A tyrosine on a helix of the cation tolerance protein CutA is the landmark of this site. Beside it lie small and medium hydrophobic side chains from two helices, bordered by lysines and loops. All structures and binding outcomes here come from a model's predictions, and none has been measured in an experiment.

Target sequence: MAKIVWVLVNCNNKKEAQYIGMAALKARMCSCFDIMPRLQASYFWPPRKNKIEHTKGVMLILETVKNNVSLLRNLIKKVHSDTLPFLGVLEIDVEQSYATWVRNEIRS

Starting binder, an 86-residue minibinder: DIVMFFDPKTSLEAIVKEAERQLRENFGVDASLELSLQEDEDGNPYPIYSAEAKGKDDKIYVVFIFPQENEIVVLILEKKPKRDRR

The predicted pose of the binder on its target:
């Protein structure tokens, strides 16, 4: 088993996720990206108010390595349409051959 | 979007001129780019340069320049208007 990184980004719609994902992929900042539906997010908004909002959208998952996390954060911060989008980083153990493929497809 | 790769010995000046040419020809931007050095999550300088420019379509474009060991990666993207949202 070897470690890679998942960068998780909530996007408002598939088009936003595809735009960010394709930019990262073409720049070789990730080996691939997946887009998953988000059926519902519920939260109070604006901050510290009592109005509950319900939204939906997609989650973008960028498969990469630790060295590219800061690159992706900068990219996403500049082009994402929200002021406070969820952006998460998760280290994941995968098969060695899969991690080798990830490292060989990206630039870090 | 536009992705470009340059030899790592390429001067930043030459890269900026090429990015300005691409912005002009593809998006109608006639602006000189002013690069800013980005910061990491702790506020320290990070070796990424960026600049923004407004095109004829009133869209805002962001140019990223990512110097790396074996090449310099340049990315031109449309920046969406920000919404006060989560």
């Amino acid at each position: 088993m070897a470690k890679i990184v998942w960068v998780l980004v909530n996007c408002n719609n598939k088009k936003e996720a595809q735009y960010i994902g394709m930019a990262a992929l073409k720049a070789r900042m990730c080996s691939c990206f997946d887009i998953m539906p988000r059926l519902q997010a519920s939260y109070f908004w604006p901050p510290r108010k009592n109005k509950i909002e319900h939204t939906k959208g997609v989650m973008l998952i960028l498969e990469t390595v630790k060295n590219n996390v800061s690159l992706l954060r900068n990219l996403i911060k500049k082009v994402h349409s929200d002021t406070l989008p969820f952006l998460g980083v998760l280290e994941i153990d995968v098969e060695q051959s899969y991690a080798t493929w990830v490292r060989n497809e990206i630039r870090s | 979007d536009i992705v470009m790769f340059f030899d790592p010995k390429t001067s930043l000046e030459a890269i900026v001129k090429e990015a300005e040419r691409q912005l002009r020809e593809n998006f109608g931007v006639d602006a000189s780019l002013e690069l800013s050095l980005q910061e990491d999550e702790d506020g320290n300088p990070y070796p990424i340069y960026s600049a923004e420019a407004k095109g004829k379509d009133d869209k805002i474009y962001v140019v990223f320049i990512f110097p790396q060991e074996n090449e310099i990666v340049v990315l031109i993207l449309e920046k969406k208007p920000k919404r006060d949202r989560r």

That tyrosine is the target's Y19. The binder lays its strands across the helices, while its tail runs along the target's loop from H80 to L84. Each mutant is compared with the reference, meaning the best design so far, and every swap is in the binder.

P81->H replaces a tail proline that only grazes the target's S81. Computed binding stays level, and the starting design remains the reference. The histidine makes equally little contact, which probably explains the indifference.

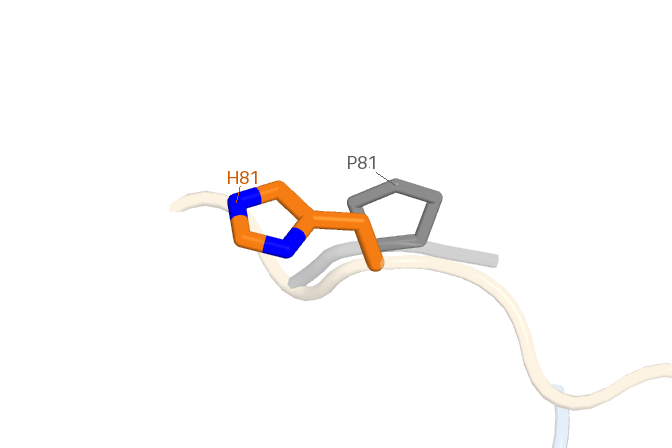
P81->H, with the old side chain gray and the new one orange; target residues, blue in the close-ups, are too distant to appear here. In every panel, a dashed line is a polar contact in that particular model; the text goes by what most predictions agree on, which may be fewer bonds.

D1->E lengthens the binder's first residue, which rests against the target's Y19 and forms a salt bridge with its K26. Predicted binding is about the same, so the swap is dropped. Glutamate keeps both contacts, reaches the target's M22 and A23, and hydrogen bonds to the A23 backbone. Its charge may be a poor match for this nonpolar patch, cancelling the benefit of the longer reach.

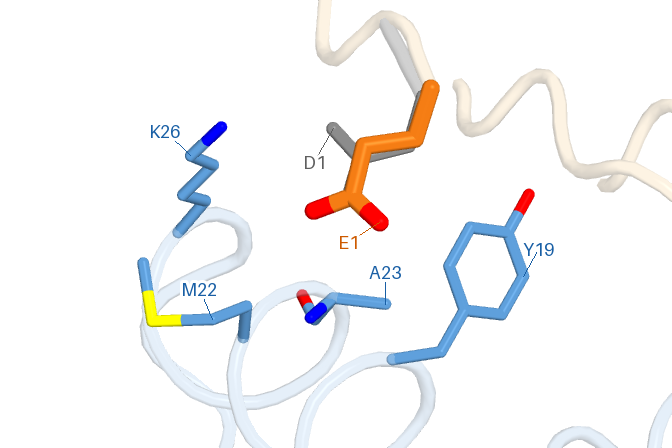
D1->E beside the target's Y19, M22, A23 and K26.

D1->M exchanges the same aspartate, next to the target's Y19 and K26, for an uncharged, flexible side chain. This mutant is predicted to bind far more tightly and becomes the reference. Methionine gives up the salt bridge and lies across the target's Y19, M22 and A23. Since glutamate reaches the same residues to no advantage, the gain likely comes from covering them with a hydrophobic group.

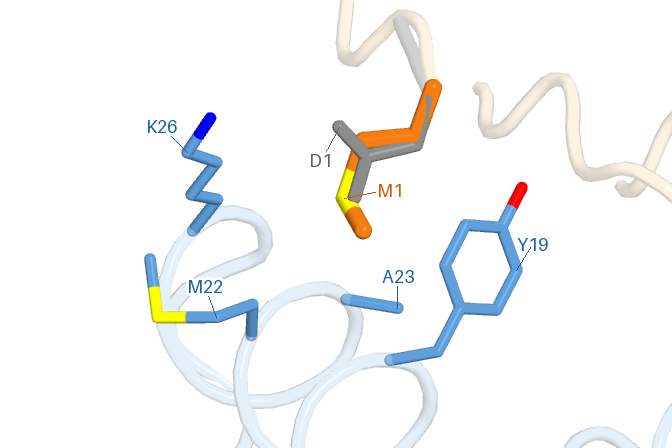
D1->M with the target's Y19, M22, A23 and K26.

R86->K alters the binder's last residue, which leans on the target's Y43, W45 and L84, close to the like charge of its R38. Computed binding hardly moves, and arginine stays. Lysine touches the same hydrophobic residues without the close approach to R38, suggesting that this repulsion costs little.

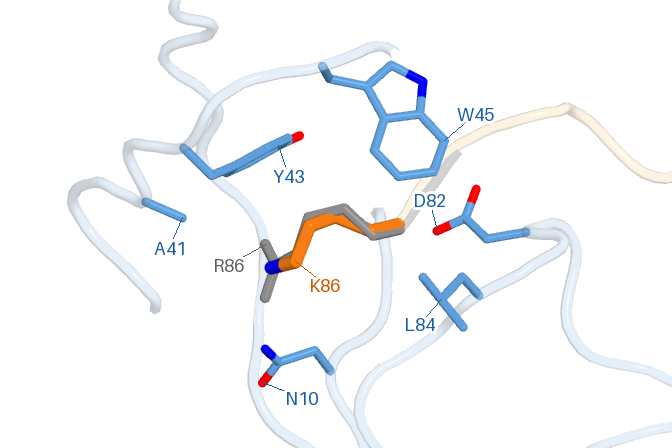
R86->K among the target's Y43, W45 and L84.

V3->A trims a valine on the binder's first strand that, in the reference, touches the target's K26 and A27. Computed binding goes down, so valine is kept. Alanine still meets K26 but no longer reaches A27, and the binder's L77 loses the target's L75. Some neighbouring contacts are gained, yet they apparently cannot make up for the missing bulk.

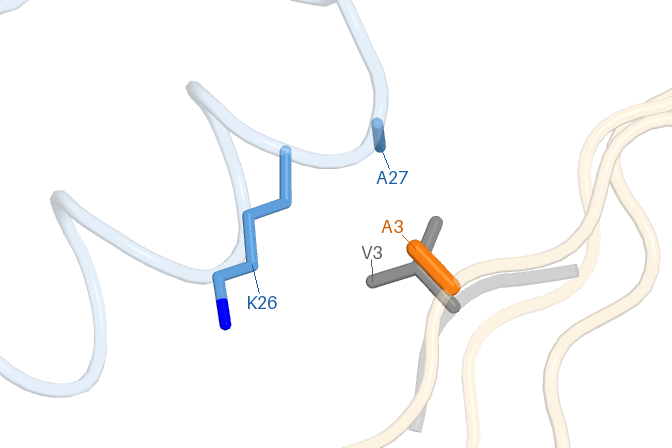
V3->A opposite the target's K26 and A27.

R85->F replaces a tail arginine that contacts the target's W45 and D82, forms a salt bridge with its E53, and makes backbone hydrogen bonds with its T83 and L84. The mutant is predicted to bind more weakly and is set aside. Phenylalanine retains only the W45 contact, and the binder's K82 and D84 lose contacts too. The arginine's polar interactions probably help hold the tail in place.

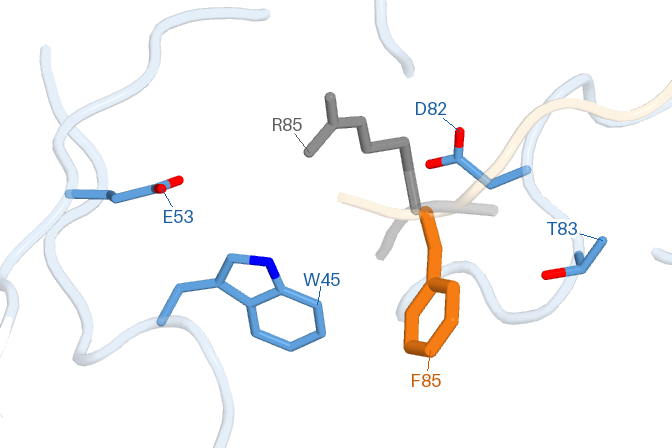
R85->F near the target's W45, E53, D82 and T83.

E41->D shortens an acidic loop residue that pairs with the target's R73. The model sees no real change in binding, and the reference stands. Aspartate makes the same salt bridge, so either length seems to fit.

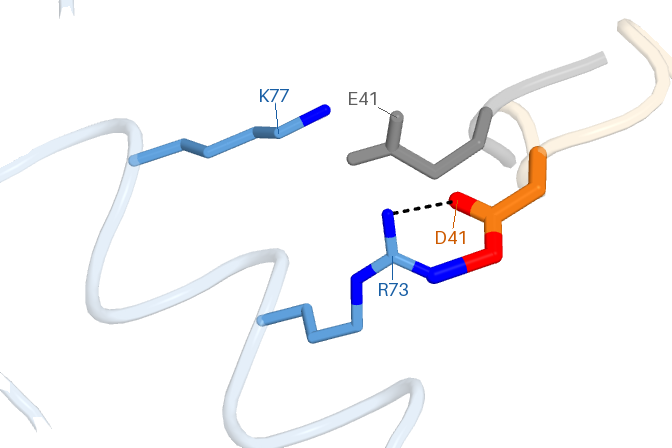
E41->D with the target's R73 and K77.

M1->I/V3->F changes the methionine covering the target's Y19, M22 and A23, together with the valine against its K26 and A27. Computed binding goes down sharply, and neither swap is kept. Isoleucine misses M22. Phenylalanine keeps the valine's partners, but the binder's F5 and V73 come away from the target's A27, and the binder's L77 from A23. The ring may prop the sheet off the helix, though the two swaps cannot be judged separately.

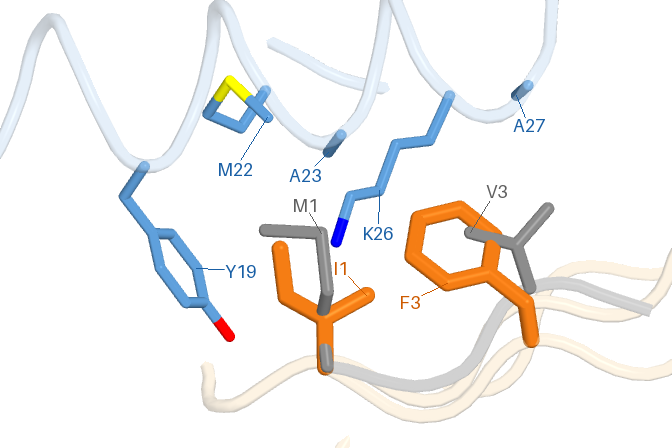
M1->I/V3->F along the target's Y19, M22, A23, K26 and A27.

E71->D shortens a loop glutamate that sits against the target's terminal S108. Binding is predicted to be much as before, and glutamate stays. Aspartate forms a salt bridge with the target's R107 instead, perhaps just trading one peripheral contact for another.

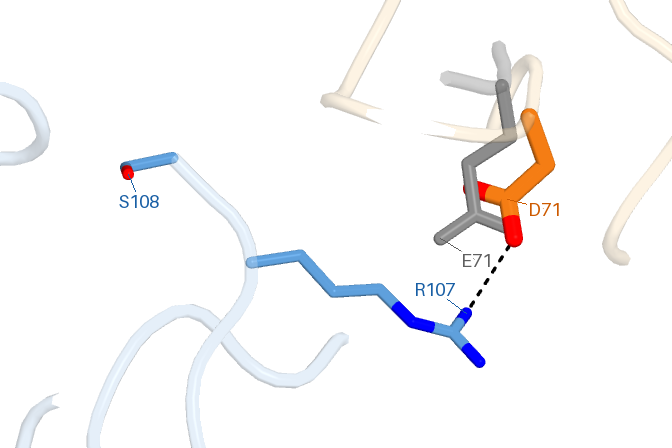
E71->D beside the target's R107 and S108.

V73->I/K80->F enlarges a strand valine touching the target's A27 and replaces a lysine lying near the target's similarly charged K15. The pair is predicted to bind better, and both swaps enter the reference. Isoleucine now meets the target's M29. Phenylalanine settles among the target's E16, Y19, V79 and S81, with a backbone hydrogen bond to V79, while the binder's Q38 and S50 pick up the target's K78. Replacing a repelled charge with a well-seated ring is a plausible cause, but neither swap is tested alone.

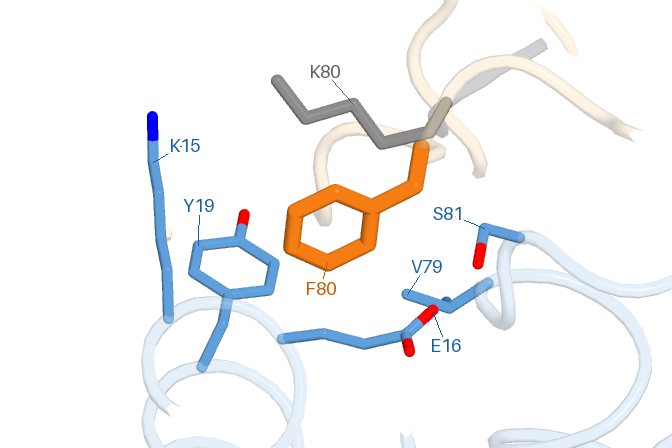
K80->F amid the target's K15, E16, Y19, V79 and S81.

K82->E/R86->A reverses the charge of a lysine that hydrogen bonds to the target's backbone at K77 and H80, and cuts back the arginine on the target's Y43, W45 and L84. This mutant is predicted to bind worse and is not carried forward. Glutamate loses those hydrogen bonds and touches the target's T83, while alanine loses Y43. A carboxylate cannot donate to backbone carbonyls as lysine does, which could explain the decline, although either swap may contribute.

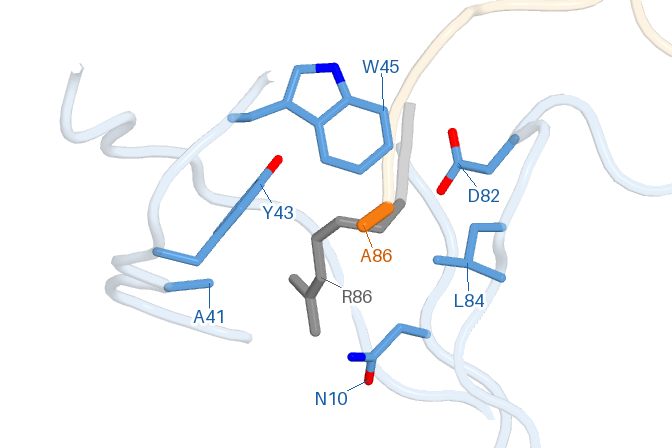
R86->A with the target's Y43, W45 and L84.

K82->R puts another base in place of the lysine bonded to the target's K77 and H80 backbone. Computed binding holds steady, leaving lysine in the reference. Arginine preserves those bonds and also brushes the target's T83, consistent with a position that suits a positively charged donor of either shape.

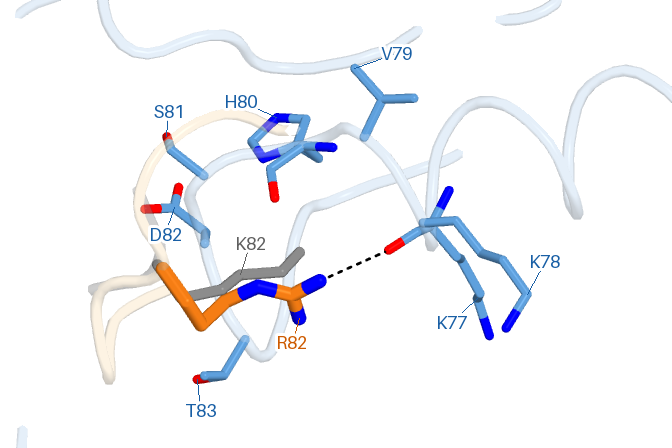
K82->R alongside the target's stretch from K77 to T83.

M1->F/F80->Y puts a ring where methionine covers the target's Y19, M22 and A23, and adds a hydroxyl to the phenylalanine among its E16, Y19, V79 and S81. The result is predicted to bind far more weakly, so both swaps are discarded. The binder's F1 keeps the methionine's partners and adds the target's K26, but Y80 loses the target's Y19. The binder's Q38 and S50 also let go of the target's K78, and its F64 of the target's V79. Two enlarged residues may crowd the space around Y19, with the share of each unknown.

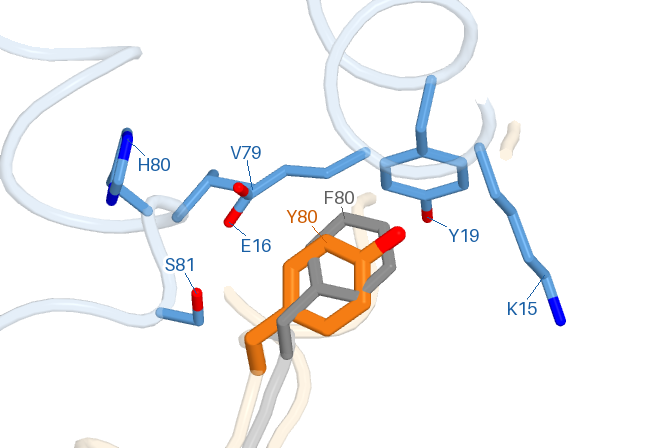
F80->Y near the target's E16, Y19, V79 and S81.

R86->I makes the terminal residue, which lies on the target's Y43, W45 and L84, hydrophobic. There is little change in computed binding, and arginine is retained. Isoleucine keeps W45 and L84 but loses Y43, and several tail hydrogen bonds to the target's T83 disappear. Since the charge and the Y43 contact look dispensable, K82->E becomes the likelier cause of the decline with K82->E/R86->A.

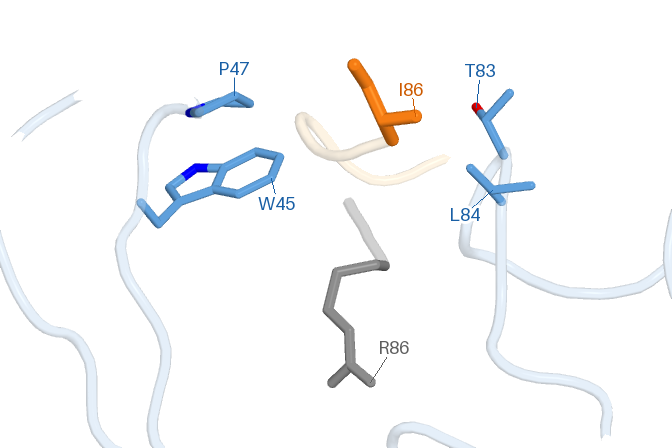
R86->I, with the old binder laid onto the new pose, by the target's W45, P47, T83 and L84.

D40->N neutralises a loop aspartate that has no consistent contact with the target. Computed binding goes up by a large margin, making this mutant the reference. Asparagine hydrogen bonds to the target's S70, and the backbone on either side engages as well: the binder's E39 with the target's N74, and its E41 with S70. The binder's I48 also takes over from its Y46 against S70. Removing a charge from this very acidic loop may let it settle onto the helix.

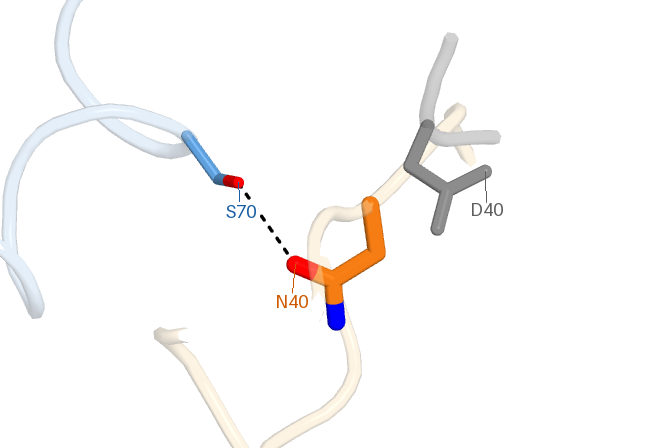
D40->N and the target's S70, with the old binder laid onto the new pose.

E71->K/R83->K changes a glutamate now hydrogen bonded to the target's S108 and an arginine whose backbone pairs with the target's S81 and T83. The mutant is predicted to bind about as well as the reference, which stays. The binder's K71 bonds to the S108 backbone, and its K83 keeps the pairing with S81, though the tail sheds hydrogen bonds to the target's T83. Neither original side chain appears essential.

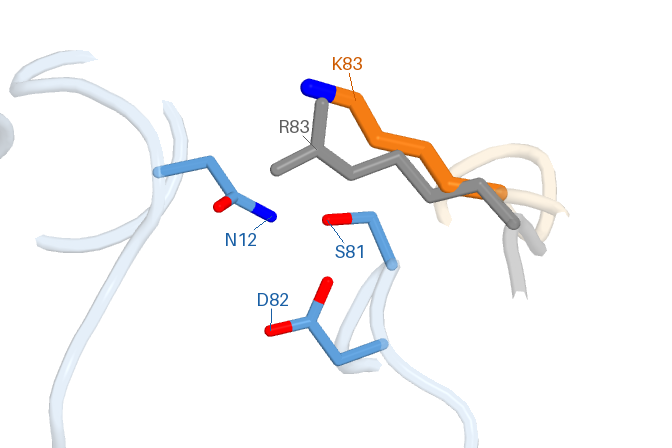
R83->K near the target's N12, S81 and D82.

E41->N removes the charge from a residue that forms a salt bridge with the target's R73 and bonds through its backbone to the target's S70. Computed binding is essentially unchanged, and the swap is not adopted. The salt bridge goes, the backbone bond survives, and the binder's D42 gains contacts with S70. Either the bridge is worth little or the new contacts offset its loss.

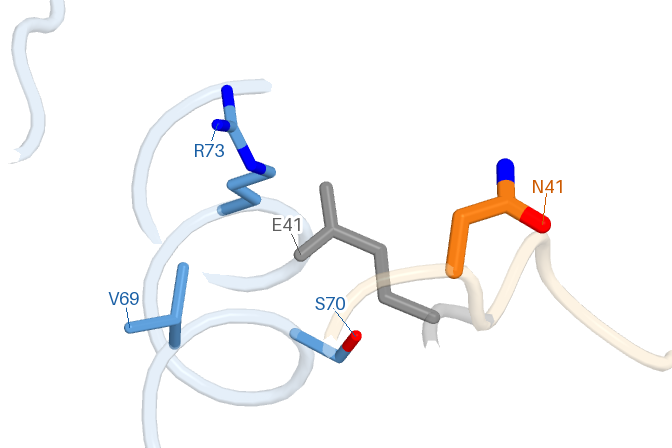
E41->N with the target's V69, S70 and R73.

E71->D returns on the current reference, where the glutamate hydrogen bonds to the target's S108. Once again predicted binding stays level, and glutamate remains. Aspartate rests against the target's R107 and forms a salt bridge with it. With lysine also tolerated here in a paired swap, charge at this edge seems to matter little.

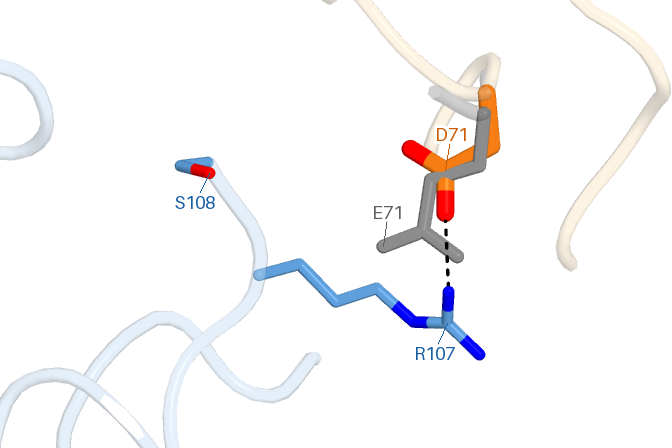
E71->D next to the target's R107 and S108.

The best design overall carries D1->M/D40->N/V73->I/K80->F. It is predicted to bind far better than the start, and its interface is modelled with confidence.

Final sequence: MIVMFFDPKTSLEAIVKEAERQLRENFGVDASLELSLQENEDGNPYPIYSAEAKGKDDKIYVVFIFPQENEIIVLILEKFPKRDRR

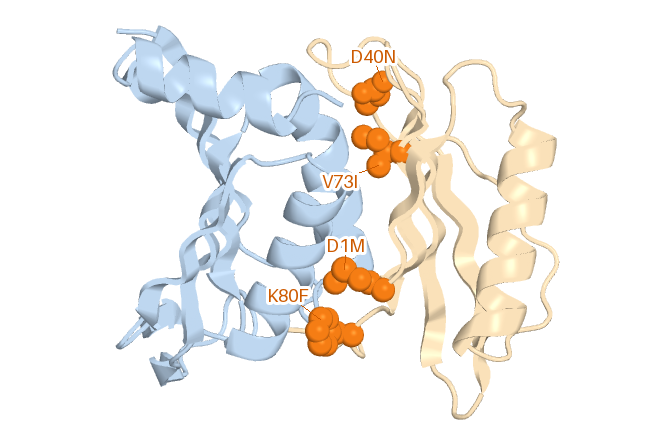
The whole final complex, with the target pale blue, the binder pale orange and the side chains that differ from the start as orange spheres.

The predictions favor a hydrophobic binder face over the target's two helices. The binder's I48, F64, F66, L75 and L77 form that face, although no swap tests them. Around the target's Y19, the favored residues are a flexible, nonpolar methionine at binder position 1 and phenylalanine at 80, the latter supported only in company with isoleucine at 73. Valine suits position 3, against the target's K26 and A27.

At the polar margins, the predictions favor a neutral amide at binder position 40 for the target's S70, a basic donor at 82 for the target's backbone at K77 and H80, and arginine at 85 near the target's E53. Binder positions 41, 71, 81, 83 and 86 look tolerant, and adding or removing a salt bridge at 41 or 71 makes little difference to computed binding. The choices to avoid are an acid at 1 or 40, alanine at 3 and phenylalanine at 85. On the evidence of paired swaps alone, the predictions also argue against an acid at 82 and against the combinations M1->I/V3->F and M1->F/F80->Y, which add bulk along the helix bearing the target's Y19.